Design review of a minibinder against PTS sugar transporter subunit IIA

The binder covers a surface of the target where a glycine-rich loop runs beside a helix, with hydrophobic side chains in the middle and several charged ones around the rim. The target is PTS sugar transporter subunit IIA from Acetobacteraceae, and the binder is a helical protein of 64 residues. None of these designs has been made or assayed, and all structures and outcomes are computed.

Target sequence: METTDLFPTGNALGDLEARNKTELLHALSAEAARRLGLPETEVFEALRSREALGSTGLGKGIALPHARLPGEHQPVALLARLRRPIDFEAKDDEAVDLVLAVLWPDEEAEGFLPALSGVCRALRDPQVPRRMRRAETPEAALTVLREALSQGGGPVPDPA

Starting binder: MSKKEREQKLEAVFFKNMAKAFAEPDGNYEKVKEFILKDYKENSNEFTEEEIEEGLDSFLKYFQ

Folding the sequences together gives this model.
């Protein structure tokens, strides 16, 4: 599965209010459960169990909550922009306002780490999160991310 | 520890190292690679060689 296929429908959860990490995880779980046809409590427990092993705050105001879920289904990635930044226990102590959740099928576990790597790579370019935050709509923000993901690729040939 | 619990721990170690790489704005690849290899070696008795290799391969793609 290619990283750009992670967001085939490009679903932005929206610009939303969440007062803390738990409220955010609940909102992400509700939307992911709807898309996956899984119980919301199962999705929430997966995200919460992963978070208990250490914060999924990436830094620089970005969080990447993630978990694997049972069954054969497409990965679901959800973009949320928080109107008010929340504490995510990130190592740089920066409150999080940009959230990208990734839920992955257990049946394709081999692709999970490469997918997370690709997302982190796209977000490393500071223009990417800057453009995502400034986008007029959540859908436009997701388009910025998808473009950045599609520019990830194999080695660049040396000029000969 | 169950297989699922081991995989979740590996994923958490992977993300911790990705976050450290993310915090290095100049992308000093060799220094970050050394740090990641050290962290994986310190945790090698919790993971199989295949799990460690997959994590390292995925991490190296981060810099490509």

At the start, the binder works through its first helix. Its Phe15 lies against target Thr56, Leu58, Leu64 and His66, while its Phe22 reaches from the target's Leu58 loop across to Leu123 and Arg124. Binder Glu7 and Glu11 form salt bridges with target Arg68. Each variant is built on, and compared with, the best design so far, called the baseline.

Changing alanine 12 to lysine and phenylalanine 14 to arginine is predicted to leave the binder binding less tightly. Both first-helix positions keep their target partners, Leu53 and Leu113 respectively, and Lys12 adds a hydrogen bond to the Leu53 backbone. Further along, binder Ala21 gains a backbone hydrogen bond to target Arg124, while Phe22 loses one to target Lys60. Positive charge may suit these leucine neighbours poorly, but the two substitutions cannot be judged separately. Neither is kept.

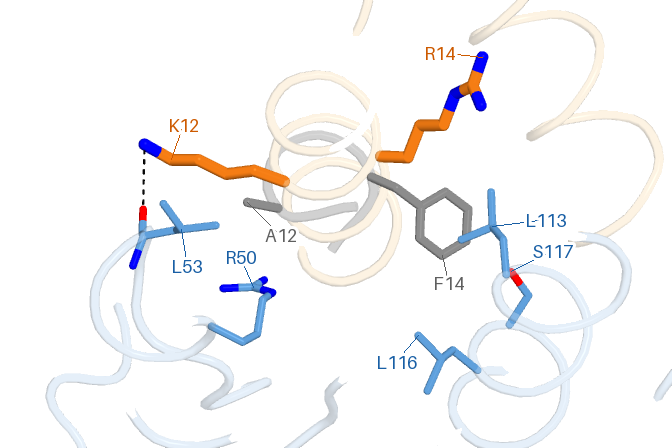
Alanine 12 to lysine and phenylalanine 14 to arginine, with old side chains in gray, new ones in orange, and target residues, including Leu53 and Leu113, in blue. Throughout, dashed lines are the polar contacts of just the one model drawn; the description keeps to bonds found in a majority of the models.

Swapped into the baseline, proline 25 to glycine boosts predicted binding. The proline, in the loop after the first helix, has no lasting contact with the target, whereas the glycine backbone hydrogen bonds to target Lys60. Binder Lys4, Phe22 and Ala23 also gain contacts with target Asp106, Cys120 and Asp92, respectively. Removing the proline ring plausibly frees the loop and lets the helix settle. This variant becomes the baseline.

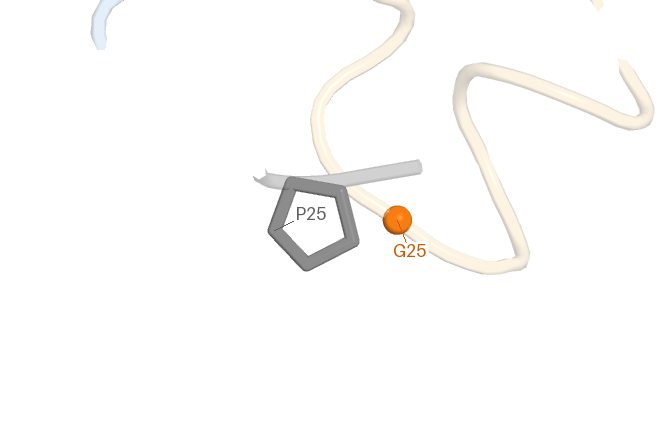
Proline 25 to glycine, with no target residue near enough to be drawn.

Applied to this binder, asparagine 28 to leucine is predicted to be detrimental to binding. Either side chain only grazes target Arg124 from the loop. With leucine, however, binder Phe22 and Gly25 lose their backbone hydrogen bonds to target Lys60, and binder Phe63 leaves Arg124, which suggests an indirect effect through the shape of the loop. Asn28 stays.

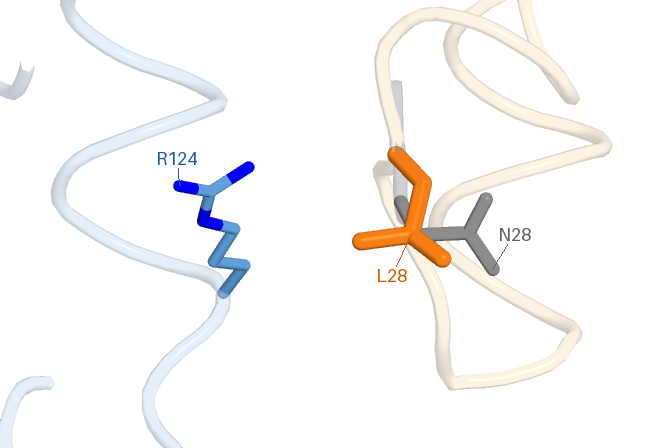
Asparagine 28 to leucine, beside target Arg124.

The next substitution is methionine 18 to arginine, and the modelled result is a looser binder than the baseline. In the first helix, arginine keeps methionine's contacts with target Ser117 and Cys120 and adds a hydrogen bond to the serine, but it brings a positive charge close to target Arg124. Binder Lys16 gains a contact with target Lys91, while Phe14 and Phe15 part from target Leu113 and Gly57, and Phe22 loses its bond to Lys60. Repulsion and extra length probably outweigh the new hydrogen bond, and Met18 is retained.

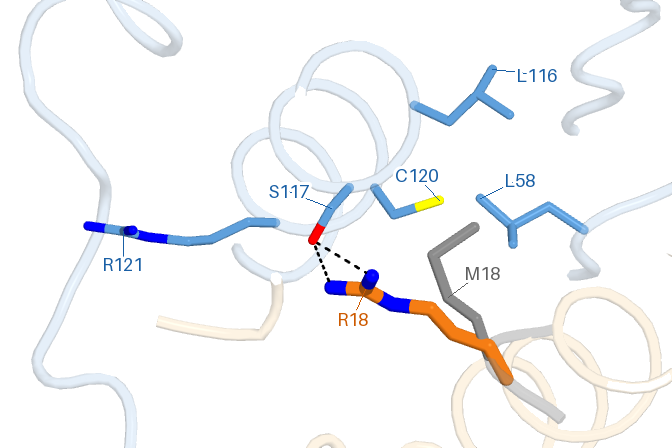
Methionine 18 to arginine, among target Leu58, Leu116, Ser117, Cys120 and Arg121.

Glycine 27 to alanine seems, in the prediction, to enhance affinity. The glycine scarcely reaches target Arg124, but the alanine rests against it and hydrogen bonds to it through the backbone. The methyl group may both add surface and steady the loop. The gain comes despite the loss of the same Lys60 bonds and Phe63 contact as in the Leu28 variant, so those losses alone do not settle an outcome. Ala27 joins Gly25 in the baseline.

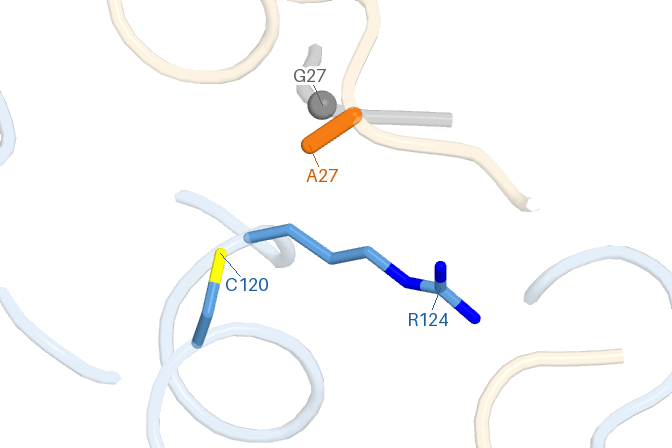
Glycine 27 to alanine, near target Cys120 and Arg124.

With phenylalanine 22 changed to alanine, the binder is expected to hold the target far less firmly. Near the end of the first helix, the ring touches target Leu58, Gly59, Lys60 and Ile62 on one side and Cys120, Leu123 and Arg124 on the other. Alanine only brushes Leu58 and Lys60, presumably leaving a largely hydrophobic pocket empty. Binder Phe15 and Met18 also lose touch with target Gly57 and Ser117, respectively. Phe22 stays.

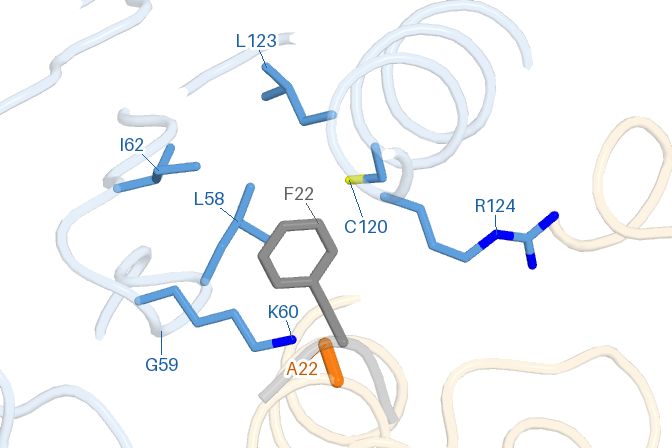
Phenylalanine 22 to alanine, surrounded by target residues including Leu58, Ile62, Cys120 and Leu123.

Changing phenylalanine 59 to glutamate and tyrosine 62 to phenylalanine is predicted to loosen binding. Both sit in the third helix. Position 62 keeps its contact with target Pro114 and its backbone hydrogen bond to Arg121. Glu59 still meets target Leu113 but loses the packing and backbone bond that phenylalanine makes with Ser117, while binder Met18 picks up target Leu116. A carboxylate against leucine is the likelier cost, although it is not tested alone. The pair is dropped.

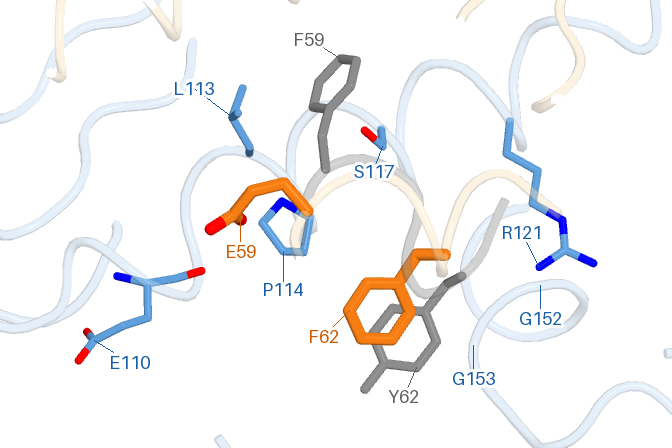
Phenylalanine 59 to glutamate and tyrosine 62 to phenylalanine, with target residues including Leu113, Pro114, Ser117 and Arg121.

Introduced together, alanine 23 to methionine and glutamine 64 to histidine leave predicted binding about the same. At the end of the first helix, Ala23 touches target Asp92 and bonds to Lys60 through its backbone. Methionine gives up that bond and spreads over target Leu58, Gly59, Lys91 and Asp92, perhaps an even trade. At the binder's terminus, glutamine skims target Arg121, and histidine skims both Arg121 and Arg124. The baseline is unchanged.

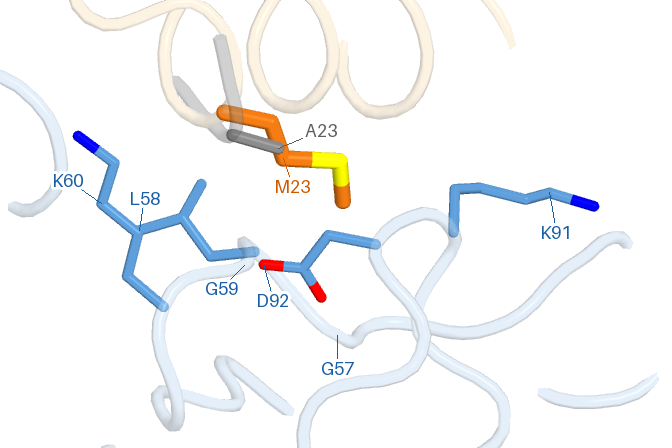
Alanine 23 to methionine, beside target Gly57 through Lys60, Lys91 and Asp92.

Phenylalanine 22 to methionine is predicted to be roughly neutral for binding. Methionine keeps the Cys120, Leu123 and Arg124 side of the target pocket but lets go of the loop side. Binder Ala23 gains a backbone hydrogen bond with target Leu58, binder Phe63 replaces Ala27 in packing against Arg124, and Phe15 leaves target Gly57. Set against the alanine result, this suggests that the pocket needs hydrophobic bulk, which need not be aromatic. The baseline keeps Phe22.

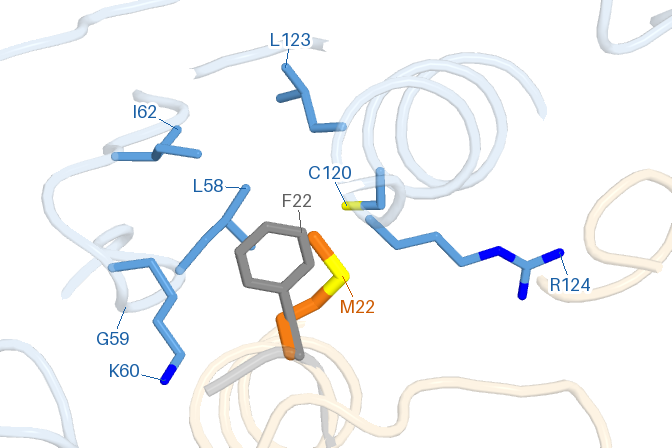
Phenylalanine 22 to methionine, with target residues including Leu58, Cys120, Leu123 and Arg124.

When alanine 23 to isoleucine is evaluated, the computed result is about as tight a binder as the baseline. Isoleucine retains the contact with target Asp92 and adds Gly59 and Lys91, but the backbone bond to Lys60 disappears. As with methionine here, wider packing seems only to offset a lost hydrogen bond. This variant is not adopted.

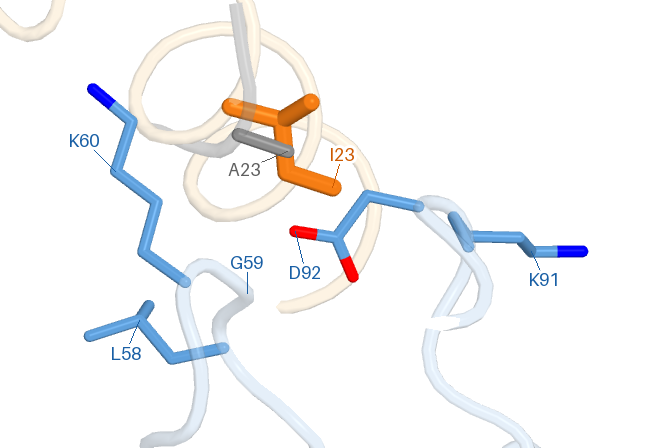
Alanine 23 to isoleucine, near target Leu58, Gly59, Lys60, Lys91 and Asp92.

Alanine 23 to isoleucine combined with tyrosine 62 to proline appears to enhance modelled affinity. Ile23 makes the same contacts as it does alone. Pro62 keeps the tyrosine's contact with target Pro114 and its backbone bond to Arg121, and also sits against Ser117 and Gly118. Binder Phe22 recovers its backbone bond to target Lys60. Since isoleucine alone is neutral, the gain points to the proline, by itself or in concert with Ile23. Its compact ring may fit closely where the target helix presents small residues. Both substitutions enter the baseline.

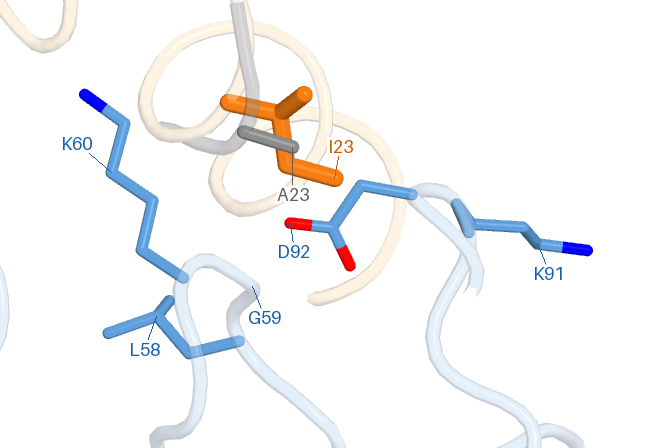
Alanine 23 to isoleucine in the paired variant, with target residues including Gly59, Lys91 and Asp92.

With phenylalanine 15 changed to tyrosine, the binder is expected to hold the target about as firmly. The ring stays against target Thr56, Leu58, Leu64 and His66, losing Gly57 and gaining a hydrogen bond to the Thr56 backbone. That bond may just repay the cost of taking a hydroxyl out of water. Phe15 remains.

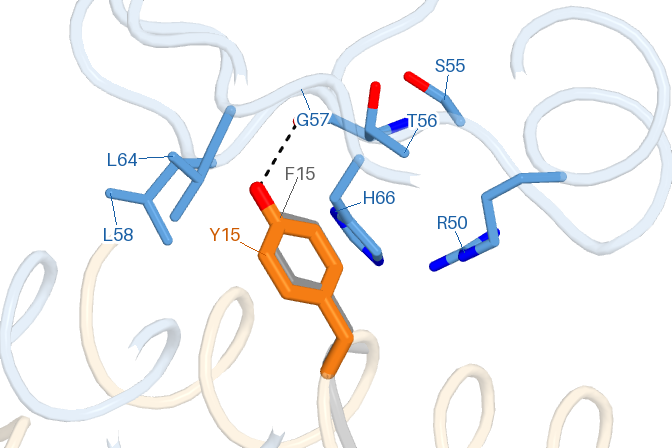
Phenylalanine 15 to tyrosine, among target residues including Thr56, Leu58, Leu64 and His66.

Serine 58 to alanine is predicted to leave binding about as tight as before. This third-helix position lies at the fringe of the interface, where serine makes glancing contact with target Leu113 and Pro114, and alanine with Pro114 only. The hydroxyl apparently contributes little, and Ser58 is left in place.

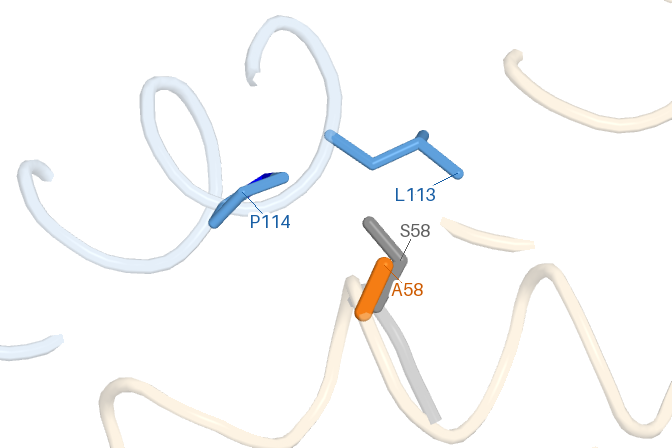
Serine 58 to alanine, beside target Leu113 and Pro114.

Swapped into the baseline, glutamate 11 to tyrosine and proline 62 to tryptophan impair predicted binding. Tyr11 still lies against target Phe112 and Leu113 but cannot form the salt bridge with Arg68. Trp62 keeps target Pro114, Gly118 and the backbone bond to Arg121, loses Ser117, and extends to Glu2, Thr3 and Ala115. The lost charge pair, the bulkier ring or both could be responsible. Neither substitution is carried forward.

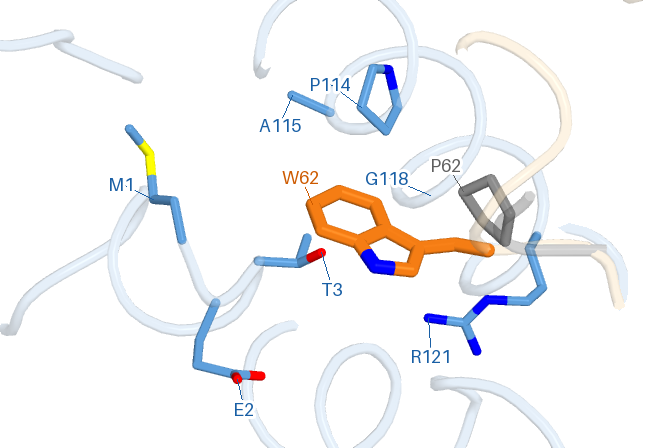
Proline 62 to tryptophan, with target residues including Glu2, Thr3, Pro114, Ala115 and Gly118.

Applied together, phenylalanine 15 to serine and phenylalanine 59 to methionine are predicted to be highly detrimental to binding. Serine trades all of the ring's packing, from target Thr56 to His66, for a hydrogen bond to Arg50. Met59 keeps target Leu113 and the backbone bond to Ser117 but no longer packs against that serine. Binder Glu11 and Met18 add contacts with target Arg68 and Leu116, respectively. The vacated Phe15 site is the more plausible cause, though the pairing leaves that unproven. Both phenylalanines stay.

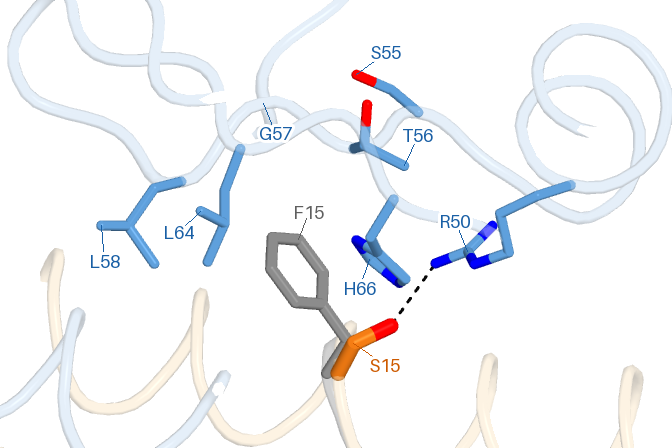
Phenylalanine 15 to serine, with target residues including Arg50, Thr56, Leu58, Leu64 and His66.

The next variant combines alanine 19 to arginine with glycine 25 to serine, and it is computed to be a much looser binder. In the first helix, Arg19 keeps alanine's contact with target Leu58 and adds a hydrogen bond to the Ser55 backbone. Ser25 loses glycine's faint contact with target Lys60, and binder Lys9 and Phe15 separate from target Leu53 and Gly57. These modest changes do not explain so large a drop, though crowding at 19 or loop strain at 25 is possible. The baseline stands.

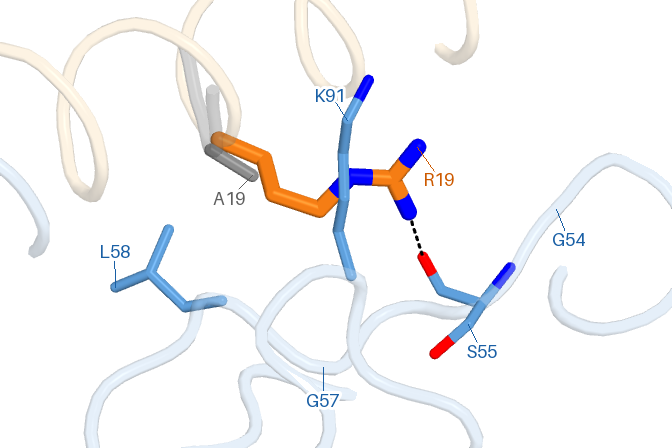
Alanine 19 to arginine, near target Gly54, Ser55, Gly57, Leu58 and Lys91.

Glutamate 7 to glycine together with proline 62 to asparagine seems to diminish predicted affinity. Gly7 loses both the packing and the salt bridge with target Arg68, and glycine tends to destabilize a helix. Asn62 keeps target Gly118 and the bond to Arg121, but exchanges packing against Pro114 and Ser117 for a hydrogen bond to the Pro114 backbone. Either change could account for the loss, and both are discarded.

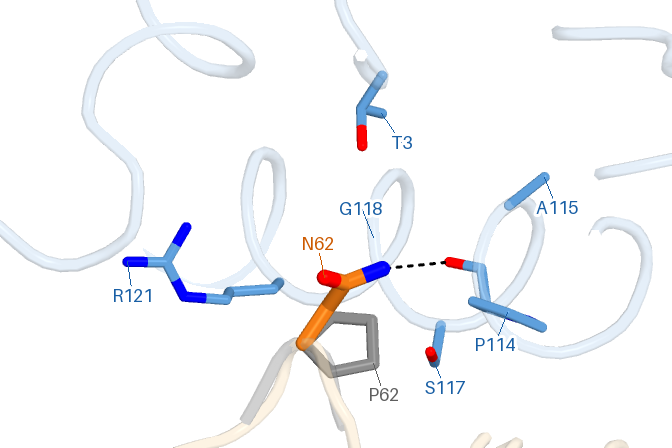
Proline 62 to asparagine, with target residues including Pro114, Ser117, Gly118 and Arg121.

With glutamate 11 changed to aspartate, the modelled binder holds the target about as firmly. The shorter acid preserves the salt bridge with target Arg68 and the contact with Phe112, but no longer reaches Leu113. Binder Glu7 loses its own bridge and ends up near the like charge of target Asp106. Binder Gln8 may compensate by bonding to target Ser49 and touching Leu53. Glu11 is kept.

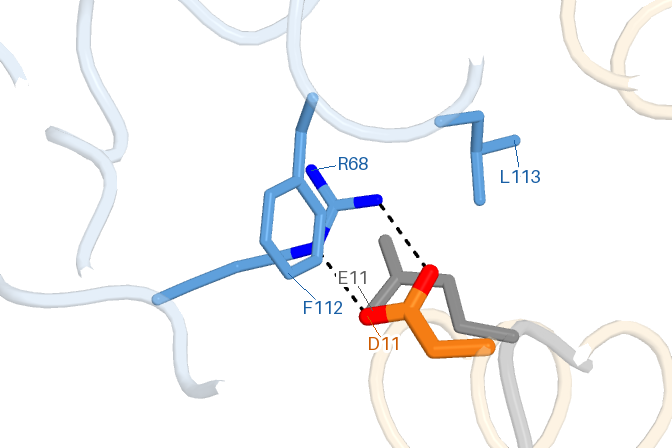
Glutamate 11 to aspartate, beside target Arg68, Phe112 and Leu113.

The best design overall carries proline 25 to glycine, glycine 27 to alanine, alanine 23 to isoleucine and tyrosine 62 to proline. It is predicted to bind far better than the start, and its interface is modelled with confidence.

Final binder: MSKKEREQKLEAVFFKNMAKAFIEGDANYEKVKEFILKDYKENSNEFTEEEIEEGLDSFLKPFQ

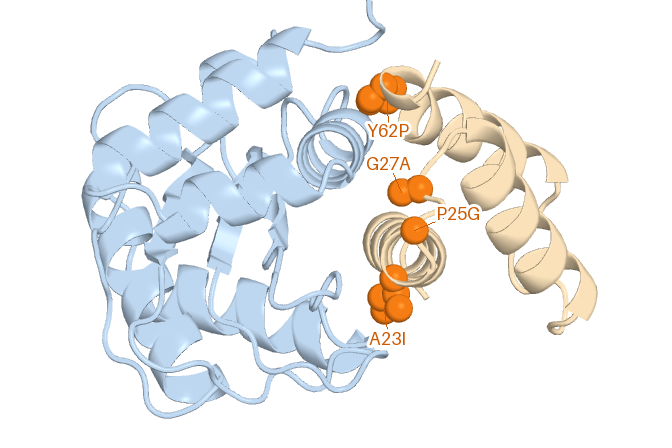
The whole final complex, with the target in pale blue, the binder in pale orange and the side chains that differ from the start as orange spheres.

On this target, the predictions favor large hydrophobic side chains at binder positions 15 and 22, both beside target Leu58 in the final design. Phenylalanine or tyrosine serves at 15, and phenylalanine or methionine at 22. Met18 and Phe59 supply nonpolar surface to the target helix bearing Leu113, Ser117 and Cys120, and either acid at 11 pairs with target Arg68, as Glu7 does in the final design.

The predicted gains lie around this core and come from compact residues: glycine at 25, alanine at 27 against target Arg124, and proline at 62, tested only alongside Ile23, against target Pro114 and Gly118. Positions 23, 58 and 64 appear tolerant of the substitutions tried. The predictions disfavor a small residue at 22, arginine at 18 and leucine at 28. On the weaker evidence of paired substitutions, they also disfavor a small polar residue at 15, more positive charge along the first helix, an acid at 59, and removal of the acids facing target Arg68. An added side-chain hydrogen bond brings no predicted gain in any of these variants, so preserving the hydrophobic fit comes first.